Nanobody mutations at the surface of a Bacillales N-acetyltransferase domain

The starting design is a nanobody of 126 residues, modelled against an N-acetyltransferase domain-containing protein from Bacillales. Every structure and every effect on binding described here comes from computation, not from experiment.

Target sequence: MIIEINNKNKSEAEQILEIQIPSYKVEAELIQFDRIPRLFDTIQDLQECDETFYGYYVEGNLAGFISYMSMDESINICRMVVHPDHFNKGIASALLNHVLTTQKHAKSFIVQTGTANQPAVNLYEKHGFIEHKQDEIAEGIFLTQLIKYSN

Starting nanobody: QVQLQESGGGLVQAGGSLRLSCAASGSISSAKALGWYRQAPGKEREFVAGILRPGVTLYADSVKGRFTISRDNAKNTVYLQMNSLKPEDTAVYYCAVSRRYSSSYSAYIPSYYDYWGQGTQVTVSS

Modelled complex:
Amino acid sequence: MIIEINNKNKSEAEQILEIQIPSYKVEAELIQFDRIPRLFDTIQDLQECDETFYGYYVEGNLAGFISYMSMDESINICRMVVHPDHFNKGIASALLNHVLTTQKHAKSFIVQTGTANQPAVNLYEKHGFIEHKQDEIAEGIFLTQLIKYSN
Amino acid sequence: QVQLQESGGGLVQAGGSLRLSCAASGSISSAKALGWYRQAPGKEREFVAGILRPGVTLYADSVKGRFTISRDNAKNTVYLQMNSLKPEDTAVYYCAVSRRYSSSYSAYIPSYYDYWGQGTQVTVSS
Repeated sequence: MIIEINNKNKSEAEQILEIQIPSYKVEAELIQFDRIPRLFDTIQDLQECDETFYGYYVEGNLAGFISYMSMDESINICRMVVHPDHFNKGIASALLNHVLTTQKHAKSFIVQTGTANQPAVNLYEKHGFIEHKQDEIAEGIFLTQLIKYSN
Repeated sequence: QVQLQESGGGLVQAGGSLRLSCAASGSISSAKALGWYRQAPGKEREFVAGILRPGVTLYADSVKGRFTISRDNAKNTVYLQMNSLKPEDTAVYYCAVSRRYSSSYSAYIPSYYDYWGQGTQVTVSS
């Protein structure tokens, strides 16, 4: 069940952070880079951010979430998080499809992930995202930006 | 609308120290990221240091332990303390401010910064 999360509510922000940290630790291992900014978020950071959050719930527990922000006529996917205990259950795909279908009027969808995070890159490419560019963020560590155009 | 002005650059011998300052014309208290970048001749602009919020600082591996980024909100100023300087630190140093989150990695990406200073030259002689 996919439900909008009220990240301004302390309890809901705590649930976000509880799964955000373990999820980004997995990405950190995959890309060999431990300075991912989302690993340093606090409850207050989540409560103050301007992103829109949707959660995937399993038996009343938050198993994953996606967040996005509108920028001009594009949707920037800011976070894609699935708790490691819920990997390989189609949760990330369901969350991504929710944003793609409910925000169809956007001109494009933009996301970035570590280039070496192959599972994430494969997920986005499967949903019609195309690699646009790479940026080096540390010696030998790259990010891939992917873009999906609505038409 | 934020204008940024760097100062404190110059010529220094290897092993020396410099402190860069970046004065902002508008408030930086609401900034989502504050950063220092550098560009050596013939190279792309590269990340040096960043602040996401109080207590959360980020450093490029090449400067970690030698450089310290800080901010003074009352003065609308960002600082970069550079110790144990090496010839490879020679570059034009730029201050940058972003007022938005657009990805998990936005602090590392020049294109996500909304405002940039004009740069200050740092030259480290051997």

Residues are numbered sequentially along each chain, not by an antibody scheme. The nanobody meets the target with two loops. In CDR2, L52, V56 and L58 lie over target P37 and F40, while R53 forms a salt bridge with target D45. In CDR3, S102, S103 and S104 hydrogen-bond to target N76, Q112 and Y24 respectively. Further along that loop, Y105, Y108 and I109 rest on a largely hydrophobic target surface that includes F33, I36, I137 and L143. Each variant is built on the best design so far, called the baseline, and compared with it.

1. Owing to L58F, the complex is predicted to strengthen. In CDR2, the leucine touches only target F40, whereas the phenylalanine also reaches R35 and P37. The broader ring probably covers this patch more fully, outweighing the loss of the contact from binder R100 to target M71 and the hydrogen bond from binder Y112 to target Q112. L58F joins the baseline.

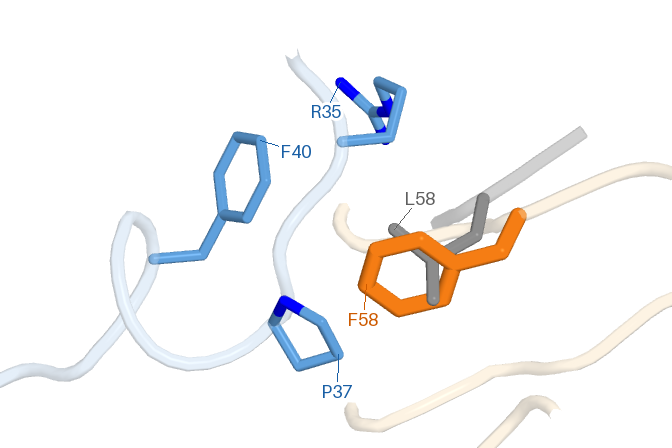
L58F beside target R35, P37 and F40, with the old side chain in gray, the new one in orange and target residues in blue. Throughout, dashed lines are the polar contacts of just the one model drawn; some don't hold up in repeat predictions, and the text doesn't count them.

2. Under S103D/S104D, predicted binding to the target is worse. In CDR3, position 103 only grazes the target, both in this baseline and as aspartate. D104 keeps the hydrogen bond to target Y24 but brings a negative charge close to target E27. Repulsion is a plausible cause, although the two mutations are not tested separately. Neither is kept.

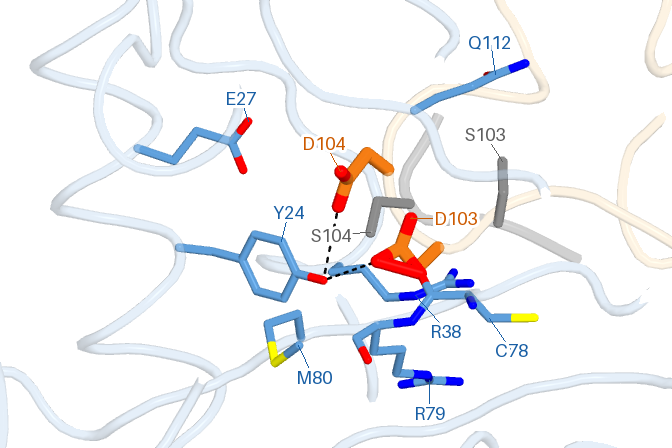
S103D/S104D among target Y24, E27, R38, C78 and Q112.

3. The computed binding call for Y108G is a large loss. The CDR3 tyrosine lies against target F33, P37 and I137 and hydrogen-bonds to the backbone of R35. With glycine, the nanobody cannot be placed reliably on the target, which suggests that the ring anchors the loop. Y108 stays.

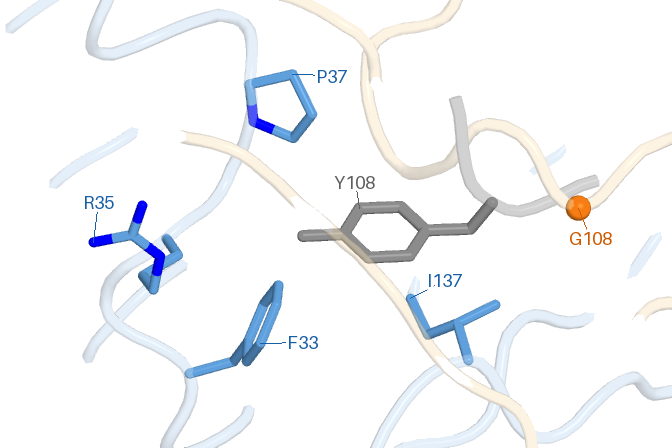
Y108G with target F33, R35, P37 and I137.

4. S104F appears strongly detrimental to predicted binding. The phenylalanine gives up the serine's hydrogen bond to target Y24 and spreads across Y24, E27, I36 and R38, while neighbouring binder Y105 loses its packing against E27. The ring probably crowds a tight site, so touching more of the target does not help. The baseline is unchanged.

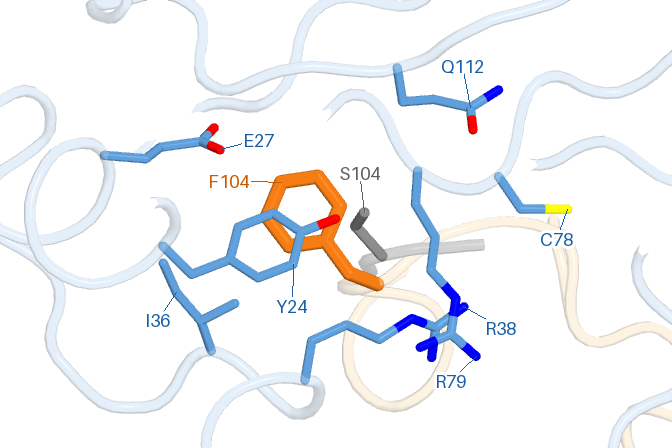
S104F among target Y24, E27, I36 and R38.

5. Owing to V56W, the modelled complex weakens greatly. The CDR2 valine touches target F40, and tryptophan extends to P37 as well. However, binder F58 loses its contacts with target R35, P37 and F40. The two aromatic side chains seem to compete for the same patch, and valine is retained.

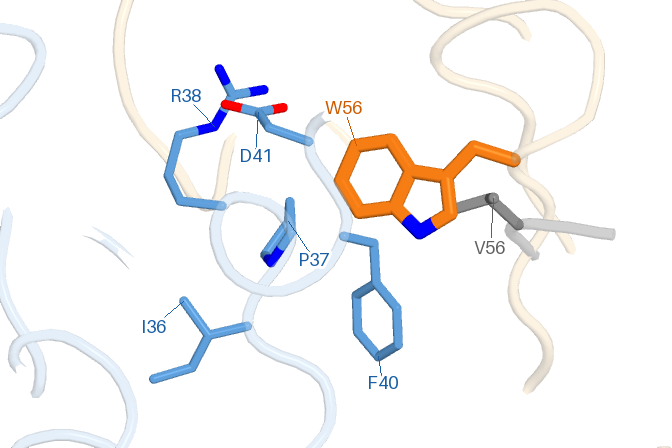
V56W near target P37, R38 and F40.

6. Under Y105V, binding is expected to be far worse. The CDR3 tyrosine hydrogen-bonds to target E27 and nestles among I31, I36, I137 and L143. Valine touches F33, I137 and L143 but no longer reaches E27, I31 or I36. Binder S102 and S104 also lose their hydrogen bonds to target N76 and Y24, so the short side chain may unsettle this whole stretch of loop. Y105 stays.

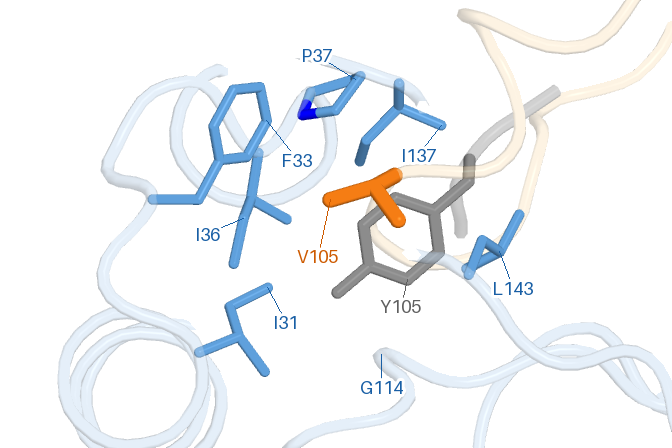
Y105V with target I31, F33, I36, I137 and L143.

7. The computed binding call for Y108F is a loss. Phenylalanine preserves the ring contacts with target F33, P37 and I137, but has no hydroxyl to offer the backbone of R35. The setback is smaller than with glycine, which suggests that both ring and hydroxyl contribute. The mutation is dropped.

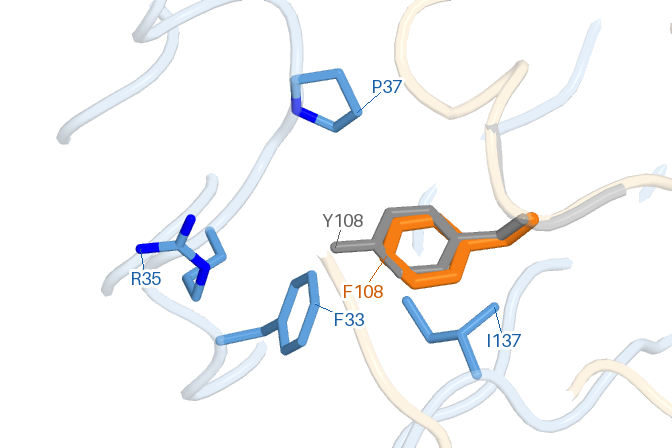
Y108F with target F33, R35, P37 and I137.

8. R100N/Y105H appears detrimental to binding in the model. In CDR3, N100 settles against target M69, which the arginine only brushes. H105 keeps contact with target I36 and L143 but loses I31, I137 and the hydrogen bond to E27, and binder S104 loses its bond to target Y24. The valine result makes position 105 the likelier cause, though this pair cannot establish that. Neither mutation is kept.

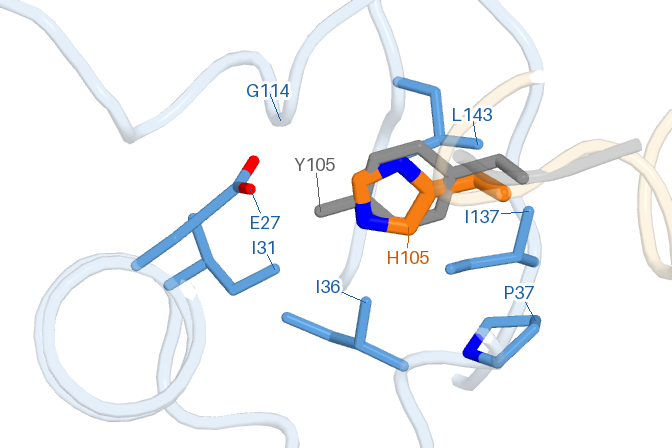
Y105H among target E27, I31, I36, I137 and L143.

9. With Y101S/I109L, the complex is predicted to hold about as before. In this baseline, binder Y101 leans on target M71, whereas serine hydrogen-bonds to target R38 and E51. Later in CDR3, leucine at 109 meets target D135 and L143 just as isoleucine does. This looks like an even trade alongside a conservative swap, and the baseline stands.

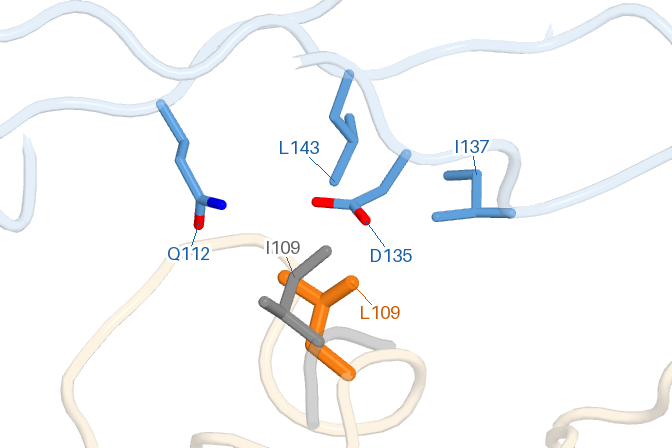
I109L beside target Q112, D135, I137 and L143.

10. Under S104Q, predicted binding is worse. Glutamine still touches target Y24 and adds contact with I36 and R38, but it hydrogen-bonds to E27 in place of Y24. As with phenylalanine, extra contacts bring no benefit, which again hints that the site has little room. The mutation is not kept.

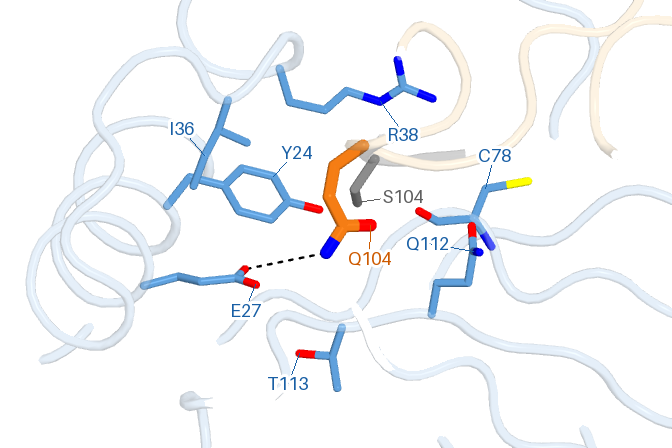
S104Q among target Y24, E27, I36 and R38.

11. The computed binding call for S102P is a gain. The CDR3 serine hydrogen-bonds to target E51 and, through its backbone, to N76. Proline gives up these bonds and sits against M69, M71 and N76 on the target's strands. Binder S104 also gains contact with target R38, and binder Y112 recovers its hydrogen bond to target Q112. The nonpolar ring probably suits the methionines and may stiffen the loop in a useful shape. The baseline becomes L58F/S102P.

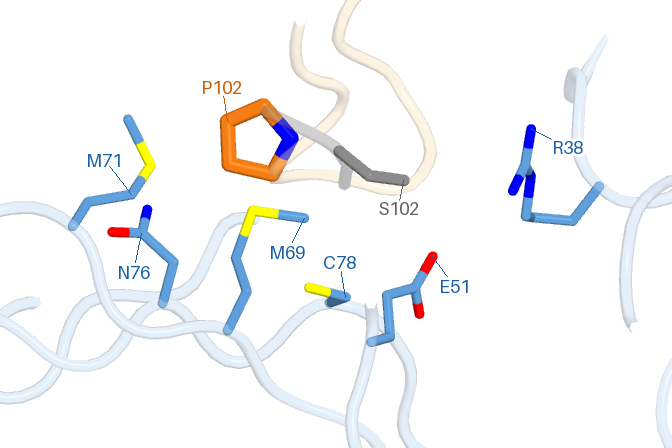
S102P with target E51, M69, M71 and N76.

12. P54N/S104A appears beneficial to predicted binding. In CDR2, P54 has no stable contact with the target, whereas asparagine hydrogen-bonds to D45 and the backbone of F40. Neighbouring binder R53 loses its salt bridge to D45. In CDR3, alanine forgoes the hydrogen bond to target Y24 but still fits against Y24 and R38, and its backbone bonds to that of C78. The new CDR2 bonds could explain the gain, but neither mutation is tested alone. Both join the baseline.

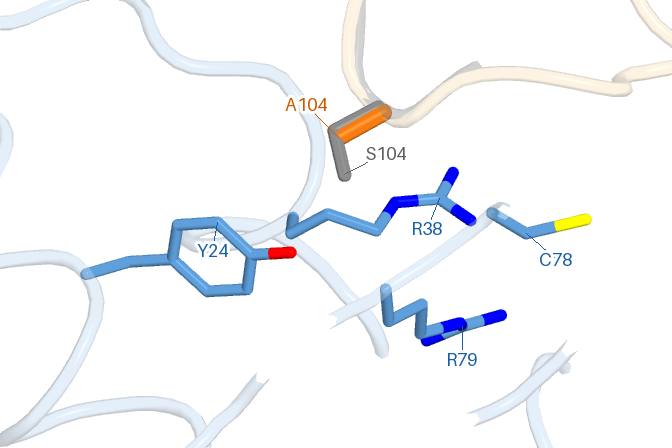
S104A beside target Y24, R38, C78 and R79.

13. Owing to Y108A, the complex is predicted to weaken greatly. As with glycine, no dependable binding arrangement emerges. A methyl group presumably cannot span target F33, P37 and I137 as tyrosine does, and it offers no hydrogen bond to the backbone of R35. The tyrosine is retained.

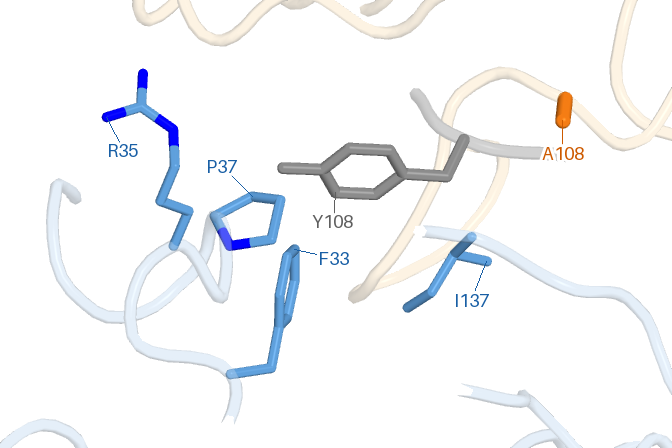
Y108A with target F33, R35, P37 and I137.

14. Under K32R, modelled binding is essentially unaffected. The CDR1 lysine only skims target E48, while arginine hydrogen-bonds to that residue's backbone. The added bond brings no evident benefit, and the contacts do not show why. The baseline keeps lysine.

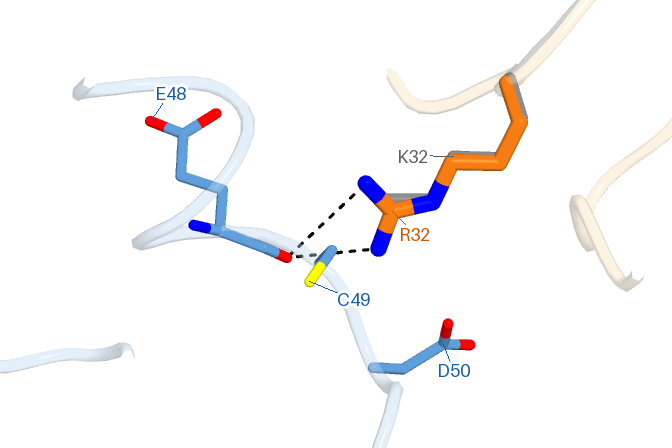
K32R near target E48, C49 and D50.

15. The computed binding call for Y101M/S103N is little or no change. Binder Y101 now rests against target R38, whereas methionine touches P37 and bonds to R38 through its own backbone. N103 keeps the serine's hydrogen bond to target Q112 and adds packing there. Elsewhere, binder P102 loses contact with target M69, and binder I109 exchanges target Q112 for D135. These shifts may roughly cancel, and neither mutation is carried forward.

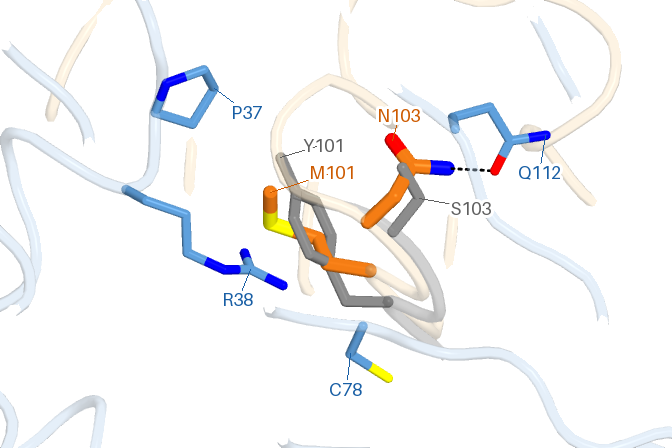
Y101M/S103N with target P37, R38, C78 and Q112.

The best design overall is P54N/L58F/S102P/S104A. It is predicted to bind far better than the starting nanobody, and its interface is modelled with confidence.

Final sequence: QVQLQESGGGLVQAGGSLRLSCAASGSISSAKALGWYRQAPGKEREFVAGILRNGVTFYADSVKGRFTISRDNAKNTVYLQMNSLKPEDTAVYYCAVSRRYPSAYSAYIPSYYDYWGQGTQVTVSS

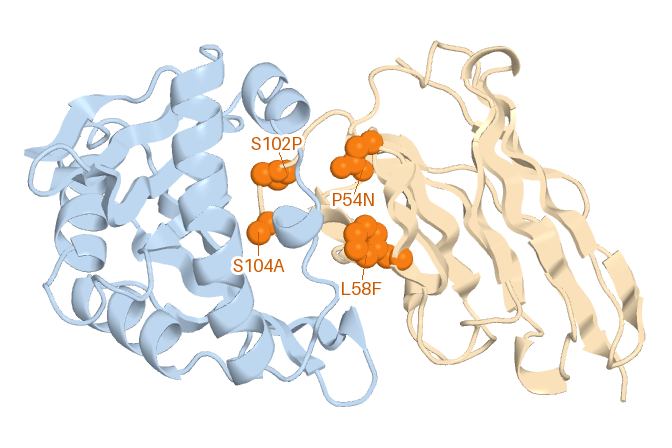
The whole final complex, with the target in pale blue, the nanobody in pale orange and the side chains that differ from the start as orange spheres.

Against this target, the predictions favor a CDR3 anchored by tyrosines at 105 and 108. Their rings cover the hydrophobic target surface around F33, I36, P37, I137 and L143, and their hydroxyls reach target E27 and the backbone of R35. The preferred loop also has proline at 102, against target M69 and M71, and a small side chain, alanine or serine, at 104 beside target Y24.

In CDR2, the predictions favor phenylalanine at 58 over target P37 and F40, with a compact valine next to it at 56. Asparagine at 54 supplies hydrogen bonds around target D45, though its benefit is seen only together with S104A. Binder positions 32, 101, 103 and 109 accept some substitutions with little predicted effect. The changes to avoid are replacing either anchoring tyrosine, adding bulk at 56 or 104, and placing a pair of acidic residues at 103 and 104, near target E27.